An antibody Fv against a Streptomycetaceae transposase

The binder covered a surface of a Streptomycetaceae transposase where a helix, several strands and their connecting loops came together. Lysines and arginines made this surface rich in positive charge, and beside them lay a histidine and the hydrophobic side chains of leucine, isoleucine and phenylalanine. Nothing was measured at the bench; all structures and effects on binding were computed predictions.

Target sequence: MRCVIARFPFDLTKSGVLESMKGVKPEPVTGEFVIIGRRHYPVKQVGQVITRQDRRDFSAGEVLRAMSRLGFTCRALPEVAPARVESPLQRASAMLGTPLSV

Starting design: VH: QVQLVQSGAEVKKPGASVKVSCKASGYTFTDYAMNWVRQAPGQGLEWMGDIPIAIGVTQYDKKFQGRVTMTRDTSISTAYMELSRLRSDDTAVYYCARSDMNGDDDSKTEVWGQGTTVTVSS VL: DIQMTQSPSFLSASVGDRVTITCRASQGIGDDLAWYQQKPEKAPKRLIYAASNLESGVPSRFSGSGSGTEFTLTISSLQPEDFATYYCQQDLEYPVTFGQGTKLEIK

Predicted starting complex, target first:
Amino acid sequence: MRCVIARFPFDLTKSGVLESMKGVKPEPVTGEFVIIGRRHYPVKQVGQVITRQDRRDFSAGEVLRAMSRLGFTCRALPEVAPARVESPLQRASAMLGTPLSV
Amino acid sequence: QVQLVQSGAEVKKPGASVKVSCKASGYTFTDYAMNWVRQAPGQGLEWMGDIPIAIGVTQYDKKFQGRVTMTRDTSISTAYMELSRLRSDDTAVYYCARSDMNGDDDSKTEVWGQGTTVTVSS
Amino acid sequence: DIQMTQSPSFLSASVGDRVTITCRASQGIGDDLAWYQQKPEKAPKRLIYAASNLESGVPSRFSGSGSGTEFTLTISSLQPEDFATYYCQQDLEYPVTFGQGTKLEIK
């Protein structure tokens, strides 16, 4: 199955993704994830493994669309759970005092 | 010593709910998923669903979707399975079973609880 | 869903016999196949994981082979304590599915 991620075409198959992820230890899930081989991988980890691109060179959306089209389940942690915590930004609260030029 | 100890046998009437507990010991509870498998008398094994303990996002077999809820309490290393709107054909032994979340852990022994008999009769 | 079909459903054999049970998956599952033994009124016990790897503490007379869609469990010299029901199970994707079971009876 062909798809485009990070401006490059990839000929992806469900079995090819399963093989690529074999032996890959899941990073902690904080937001969006893909279920592959009954394991829960952060979407950006999946993208990096299958494309070998820097995580900044593709979007989570590109990977999610590709994985969904292959038949993998894609979900996100609820916002109430420890979701994508960019934000401890709340740390933002901390940031009140942190950046001097805050 | 890895061990899973389940709650005791239950007798329920049709329409009721049952909640089975599975207390884990001897390992890091959050590193694994807990599966629930049932077996009706004289029948084969039937996977109901699992819960990866760390993230808590469940997957259920479609046969049970809408009737089953799997949860965990990491503070007491205990997983739970609740089945609602019970019918007589829910009479079975219910097992919890630990599975590996890391995918490359060839050395981990799978462990099953002793089973919990749930009988549903009028 | 991936269906798992075992053959035979019942098997009768004598102590010392070589016994083979087969399991067929409805689609390729690589080596994500486990074999379980269950004795009456006991929890299942995993014997083989990843198609061919023997669990710790399982007698060496048990072995597994196969990949893709066809798998076998072999008991090289049947013992009286091997009287049980055997299940294969795929672990590649949700939902997890078991074969229907093979009841092994000792003649």
């Amino acid at each position: 199955m062909r798809c485009v991620i990070a401006r490059f075409p990839f000929d992806l198959t469900k079995s090819g993704v399963l093989e690529s992820m074999k032996g890959v230890k899941p990073e902690p899930v904080t937001g969006e994830f893909v279920i592959i081989g009954r394991r829960h991988y952060p979407v950006k980890q999946v993208g990096q493994v299958i494309t070998r691109q820097d995580r900044r060179d593709f979007s989570a959306g590109e990977v999610l669309r590709a994985m969904s089209r292959l038949g993998f389940t894609c979900r996100a942690l609820p916002e109430v759970a420890p979701a994508r915590v960019e934000s401890p930004l709340q740390r933002a609260s901390a940031m009140l005092g942190t950046p001097l030029s805050v | 010593q890895v061990q899973l100890v389940q709650s005791g046998a239950e007798v329920k009437k049709p329409g009721a709910s049952v909640k089975v507990s599975c207390k884990a010991s001897g390992y890091t509870f959050t590193d694994y998923a807990m599966n629930w498998v049932r077996q009706a008398p004289g029948q084969g094994l039937e996977w109901m669903g699992d819960i990866p303990i760390a993230i808590g996002v469940t997957q259920y077999d479609k046969k049970f979707q809408g009737r089953v809820t799997m949860t965990r309490d990491t503070s007491i290393s205990t997983a739970y399975m609740e089945l609602s709107r019970l019918r007589s054909d829910d009479t079975a032994v219910y097992y919890c079973a630990r599975s590996d979340m890391n995918g490359d852990d060839d050395s981990k022994t799978e462990v099953w609880g002793q089973g919990t008999t749930v009988t549903v009769s009028s | 869903d991936i269906q798992m079909t075992q053959s035979p459903s019942f098997l009768s054999a004598s102590v010392g016999d070589r016994v083979t049970i087969t399991c067929r998956a409805s689609q390729g599952i690589g080596d994500d196949l486990a074999w379980y033994q269950q004795k009456p009124e006991k929890a299942p016990k995993r014997l083989i994981y990843a198609a061919s790897n023997l669990e710790s503490g399982v007698p060496s007379r048990f072995s597994g082979s196969g990949s893709g869609t066809e798998f076998t469990l072999t008991i090289s010299s049947l013992q009286p304590e091997d009287f049980a029901t055997y299940y294969c199970q795929q672990d590649l994707e949700y939902p997890v599915t078991f074969g229907q079971g093979t009841k092994l009876e000792i003649k």

Numbering runs sequentially along each chain. Binder residues are marked heavy or light, and all others belong to the target. At the start, target Arg38 was surrounded by heavy Asn35 and Asp50 and by light Asp91, Tyr94 and Val96. CDR-H2 lay against the strands around target Phe33 and His40, CDR-H3 reached target Lys25, and acidic light-chain residues paired with target Lys14 and Lys22.

1. The first candidate changed light Glu93 to Pro in CDR-L3, where the glutamate had formed a salt bridge with Lys14 on the target helix. In the prediction, this variant seemed to bind much less strongly than the starting design, and it was dropped. It could not be placed reliably on the target. Proline both removes the charge and restricts the backbone, and either effect may have been responsible.

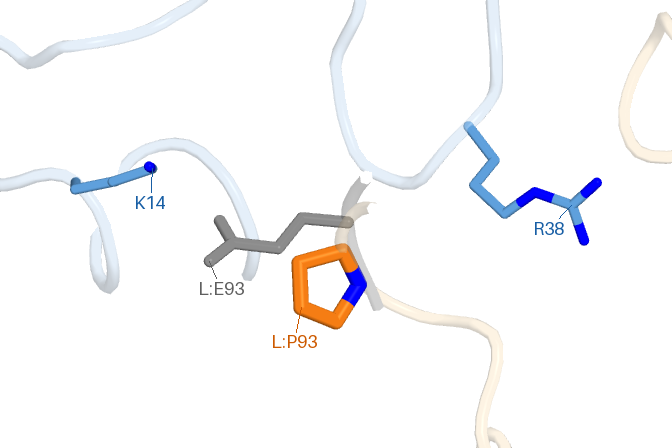
Light Glu93 to Pro, with the old side chain gray, the new one orange, and target Lys14 and Arg38 blue. In every panel, a dashed line is a polar contact in that particular model; only those that persist from model to model count as bonds in the text.

2. Heavy Asn102 to Ser shortened a CDR-H3 residue that had rested against target Lys25. The short version of the prediction was likely no change, so the starting design stayed. The serine only grazed target Val24, Lys25, Pro26 and Arg39, which suggested that the asparagine's packing had contributed little.

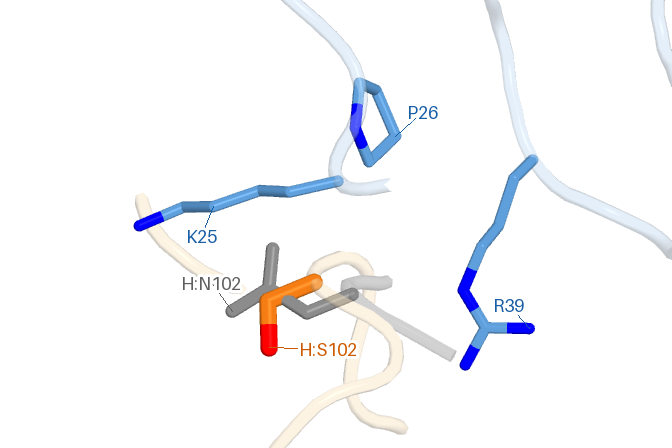
Heavy Asn102 to Ser, with target Lys25, Pro26 and Arg39.

3. Heavy Gly103 to Tyr placed an aromatic side chain in CDR-H3, where the glycine had scarcely reached target Arg39. The binder bearing this swap was predicted to engage the target more tightly than the starting design, and it became the best design so far. The tyrosine lay against target Gly23, Val24 and Arg39 and hydrogen-bonded to that arginine. Salt bridges also appeared from heavy Asp100 to target Arg39 and from heavy Asp104 to target Lys25. The ring probably filled open space and steadied the loop, helping its acidic neighbours find basic partners.

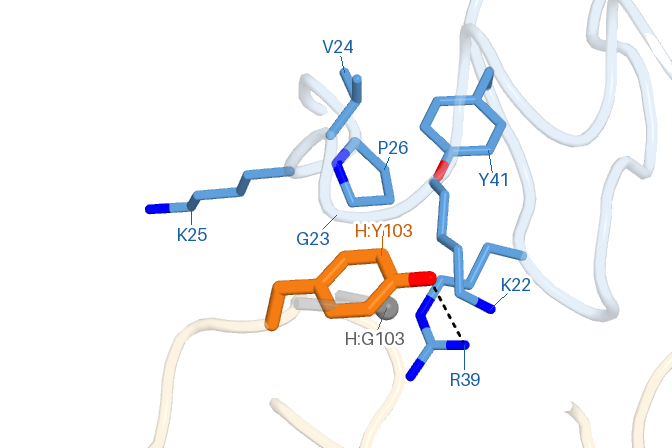
Heavy Gly103 to Tyr, with the old binder laid onto the new pose beside target Gly23, Val24, Lys25 and Arg39.

4. Heavy Tyr103 to Ala put a methyl group in place of the side chain that had met target Gly23, Val24 and Arg39. This variant lost predicted affinity relative to the best design so far, and the tyrosine was kept. Alanine packed only against target Gly23. Heavy Met101 gained a backbone hydrogen bond to target Arg39, but the salt bridges of heavy Asp100 and Asp104 disappeared, consistent with the ring having supported them.

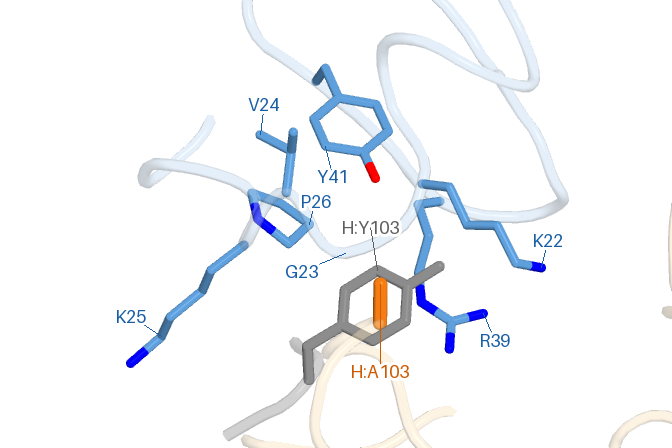
Heavy Tyr103 to Ala, with target Gly23, Val24, Lys25 and Arg39.

5. Heavy Asn102 to Tyr enlarged the CDR-H3 residue lying against target Lys25. With this swap, computed affinity fell far below that of the best design so far, and the asparagine stayed. The new ring merely brushed target Lys25, Pro26 and Arg39, while heavy Tyr103 lost its packing against target Gly23 and Val24 and its hydrogen bond to Arg39. Since serine had been tolerated here, the likely trouble was bulk that displaced the neighbouring tyrosine.

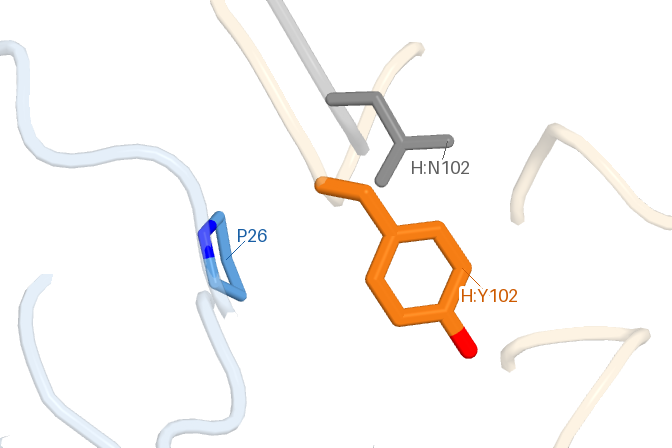
Heavy Asn102 to Tyr, with the old binder laid onto the new pose beside target Pro26.

6. Heavy Tyr103 to Ser retained a hydroxyl but removed the ring that had covered target Gly23, Val24 and Arg39. As modelled, the variant seemed to bind less strongly than the best design so far, and it was set aside. Serine made only glancing contact with target Arg39, and the salt bridges of heavy Asp100 and Asp104 were again lost. A hydroxyl so near the backbone apparently could not replace tyrosine's reach and surface.

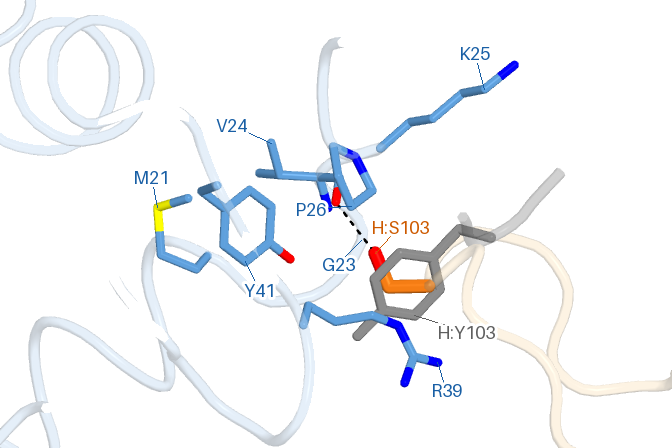
Heavy Tyr103 to Ser, with target Gly23, Val24, Lys25 and Arg39.

7. Heavy Val57 to Tyr altered a CDR-H2 residue that had leaned on Phe33 in a target strand. The prediction, in short, was likely no change from the best design so far, and valine remained. The tyrosine still met target Phe33, also reached Ile35, Arg75 and Leu96, and hydrogen-bonded to Arg75. The site seemed to have room for a ring, but the contacts did not explain why the wider footprint brought no benefit.

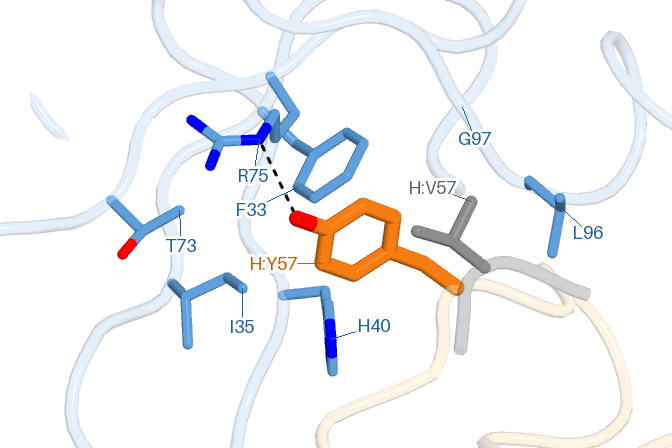
Heavy Val57 to Tyr, with target Phe33, Ile35, Arg75 and Leu96.

8. Heavy Met101 to Gln introduced an amide into CDR-H3, where methionine had skimmed target Pro26, Arg38, Arg39 and His40. The binder bearing it was predicted to engage the target more tightly than the best design so far, and the swap was carried forward alongside heavy Tyr103. Glutamine hydrogen-bonded to the backbone of target Arg38 and made a backbone hydrogen bond to Arg39. An amide of similar length probably suited the exposed peptide groups of this target loop better than a loosely seated thioether.

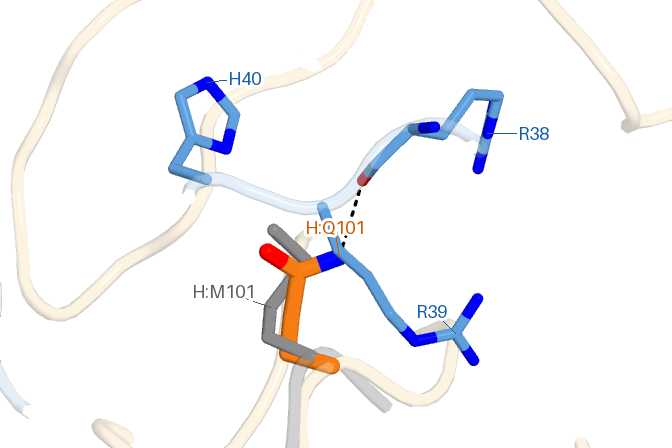
Heavy Met101 to Gln, with target Arg38, Arg39 and His40.

9. Heavy Ser99 to Gly removed a small side chain near the base of CDR-H3 that had only just reached target Arg38. The variant lost a great deal of predicted affinity against the best design so far and was discarded. Glycine had no lasting contact with the target. Heavy Gln101 and Tyr103 lost their hydrogen bonds to the backbones of target Arg38 and Gly23, respectively, and heavy Asn102 came away from target Lys25. The serine may have held the loop in a shape that flexible glycine could not maintain.

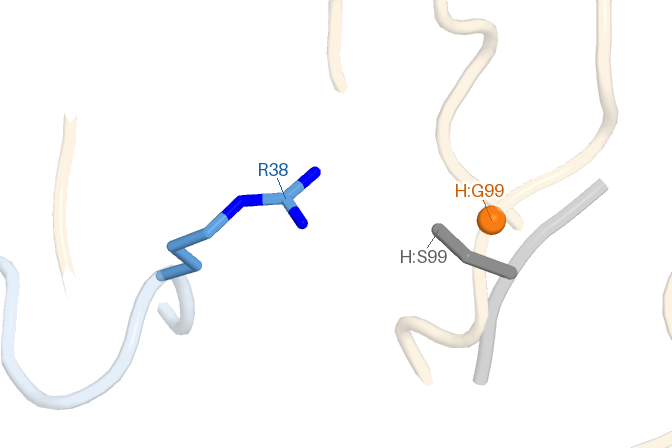
Heavy Ser99 to Gly, with target Arg38.

10. Heavy Tyr103 to Gly restored the original residue, now with heavy Gln101 present. The tyrosine had lain against target Gly23, Val24 and Arg39, hydrogen-bonding to Arg39 and the Gly23 backbone. With the reversal, predicted affinity fell below that of the best design so far, so tyrosine stayed. Glycine hardly met target Gly23 and Arg39, and heavy Gln101 lost its hydrogen bonds to target Arg38 and Arg39. The glutamine's fit thus appeared to depend on the nearby ring.

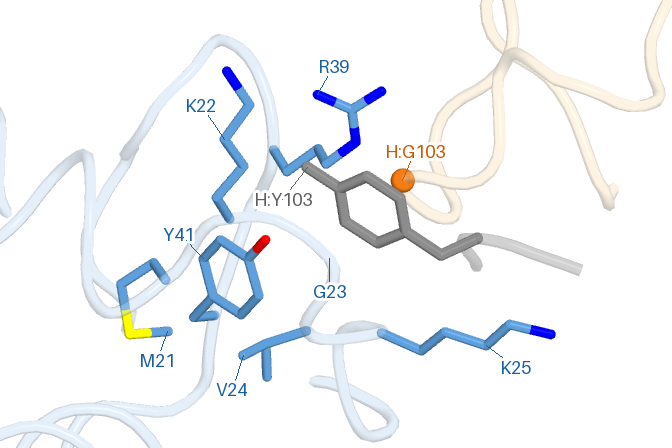
Heavy Tyr103 to Gly, with target Gly23, Val24 and Arg39.

11. Light Tyr94 to Arg replaced a CDR-L3 ring that had sat against target Ile35 and Arg38. This variant seemed, by computation, to bind much less strongly than the best design so far and was not retained. No dependable binding arrangement emerged. A plausible reason was that the swap removed aromatic packing while bringing a positive charge close to target Arg38.

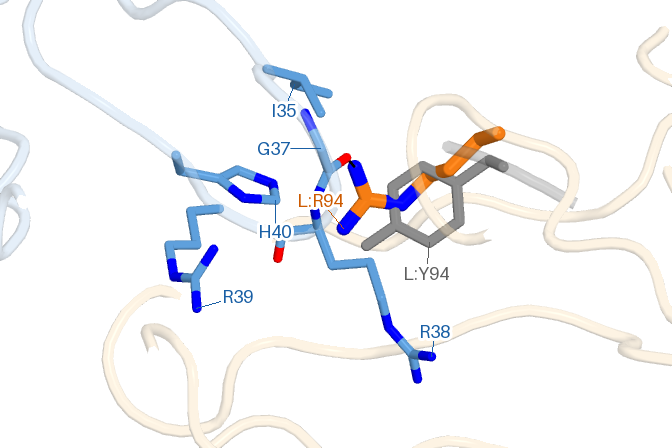
Light Tyr94 to Arg, with target Ile35, Arg38 and His40.

12. Light Tyr94 to Lys exchanged the same ring, next to target Ile35 and Arg38, for a flexible chain ending in an amine. In brief, binding was predicted to be far worse than for the best design so far, and tyrosine remained. The binder's placement was again uncertain. Because both replacements were basic and nonaromatic, they could not distinguish charge repulsion from loss of the ring.

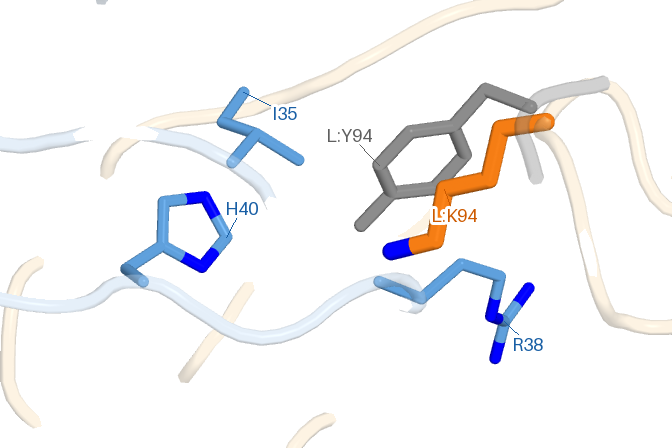
Light Tyr94 to Lys, with the variant laid onto the earlier design's pose beside target Ile35, Arg38 and His40.

13. Light Asp91 to Trp changed a CDR-L3 residue that packed against target Arg38 and, in the starting design, had also formed a salt bridge with it. The binder bearing tryptophan was expected to engage the target far less tightly than the best design so far and was dropped. Its position on the target could not be established. The large, neutral indole probably crowded the arginine and deprived it of a nearby negative charge.

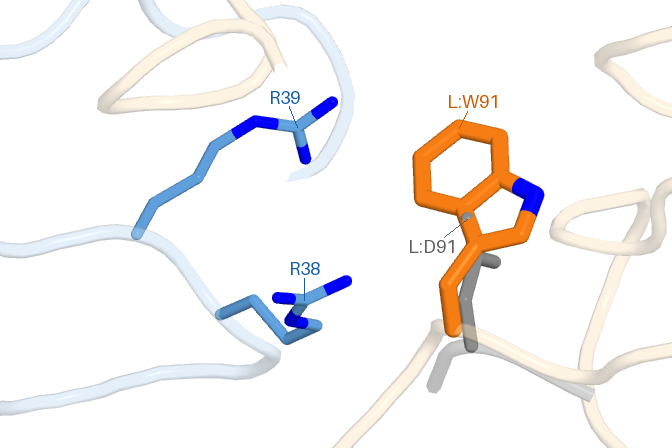
Light Asp91 to Trp, with target Arg38 and Arg39.

14. Light Asp91 to Gln replaced the acid beside target Arg38 with a slightly longer, neutral amide. This variant lost much predicted affinity compared with the best design so far, and aspartate was kept. Glutamine only grazed target Gly37 and Arg38, and the binder shifted. Heavy Thr58 gained a backbone hydrogen bond to target Arg75, heavy Asn102 met target Pro26, and heavy Tyr103 hydrogen-bonded to target Arg38. However, heavy Pro52 left target His40, heavy Asp100 lost its salt bridge to target Arg39, and heavy Gln101 lost its bond to the target Arg38 backbone. Together with the tryptophan result, this suggested that a short acid helped seat the whole interface.

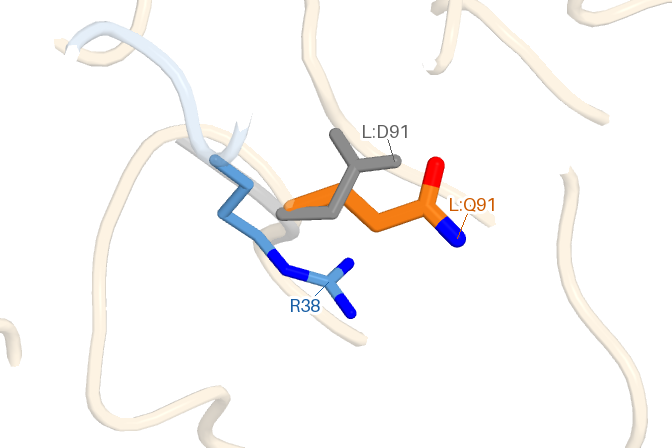
Light Asp91 to Gln, with target Arg38.

15. Light Asp32 to Glu lengthened a CDR-L1 acid that formed a salt bridge with target Lys22 in the best design so far. With this swap, computed affinity stayed about where it was, and aspartate remained. Glutamate made only faint contact with the lysine. The bridge may have been dispensable because light Asp31 was also placed to pair with target Lys22.

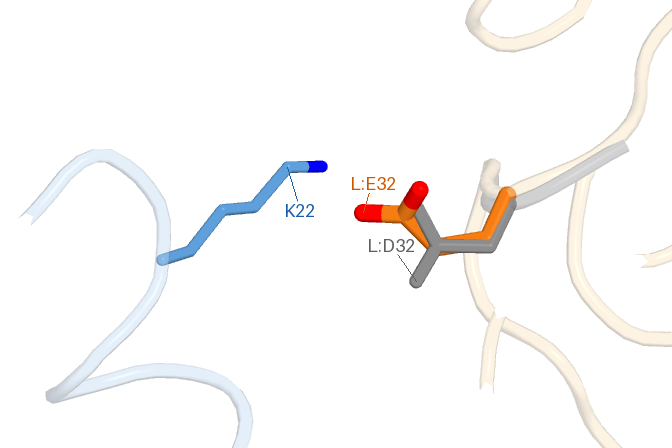
Light Asp32 to Glu, with target Lys22.

16. Heavy Tyr103 to Arg put a long, basic side chain where the tyrosine had covered target Gly23, Val24 and Arg39 and hydrogen-bonded to Gly23 and Arg39. In the model, the variant seemed to bind less strongly than the best design so far, and it was set aside. Arginine lay against target Lys22 and Arg39, with its charge close to that of the lysine. Heavy Asp100 and light Asp32 lost their salt bridges, and heavy Gln101 lost its bond to the target Arg38 backbone. Size alone apparently did not suffice here, and repulsion probably added to the cost of losing the ring.

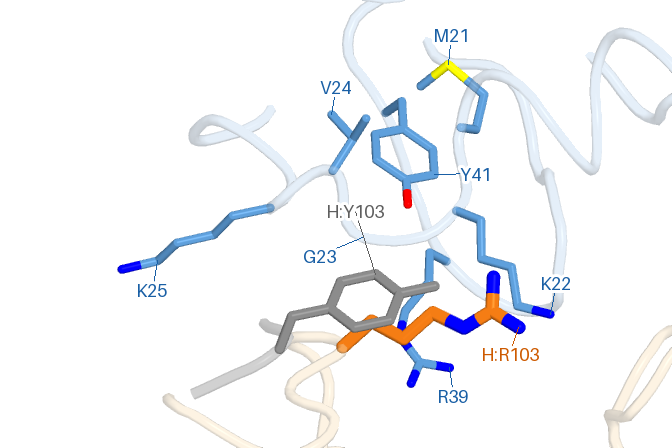
Heavy Tyr103 to Arg, with target Lys22, Gly23, Val24 and Arg39.

The best design overall was candidate 8, which combined heavy Gly103 to Tyr with heavy Met101 to Gln. It was predicted to bind far better than the starting design, and its interface was modelled with confidence.

Final design: VH: QVQLVQSGAEVKKPGASVKVSCKASGYTFTDYAMNWVRQAPGQGLEWMGDIPIAIGVTQYDKKFQGRVTMTRDTSISTAYMELSRLRSDDTAVYYCARSDQNYDDDSKTEVWGQGTTVTVSS VL: DIQMTQSPSFLSASVGDRVTITCRASQGIGDDLAWYQQKPEKAPKRLIYAASNLESGVPSRFSGSGSGTEFTLTISSLQPEDFATYYCQQDLEYPVTFGQGTKLEIK

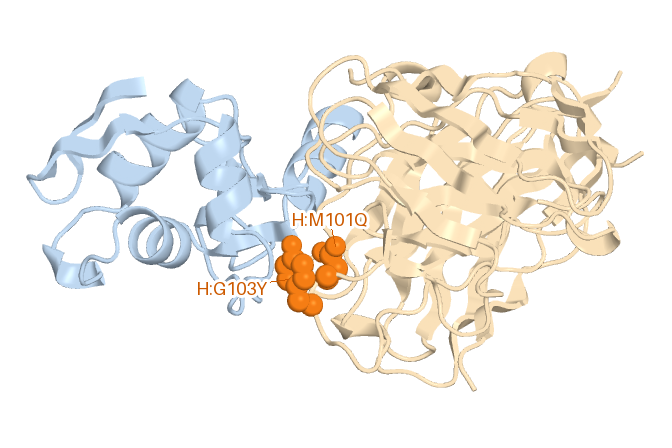
The whole final complex, with the target pale blue, the binder pale orange, and the changed side chains, heavy Gln101 and Tyr103, as orange spheres.

For this target, the predictions favored a binder that enclosed target Arg38 with a short acid at light 91 and an aromatic ring at light 94, alongside heavy Asn35, heavy Asp50 and light Val96, which were never varied. In CDR-H3 they favored an amide at heavy 101 to bond with the target backbone, tyrosine at heavy 103 to span target Gly23, Val24 and Arg39, and serine at heavy 99, probably for loop shape. Acids at heavy 100 and 104 and light 31, 32 and 93 matched the surrounding positive charges. There was latitude for tyrosine at heavy 57, glutamate at light 32 and, in the starting design at least, serine at heavy 102. The predictions argued against basic residues at light 94 or heavy 103, small residues at heavy 103, larger neutral ones at light 91, a bulky ring at heavy 102, glycine at heavy 99 and proline at light 93.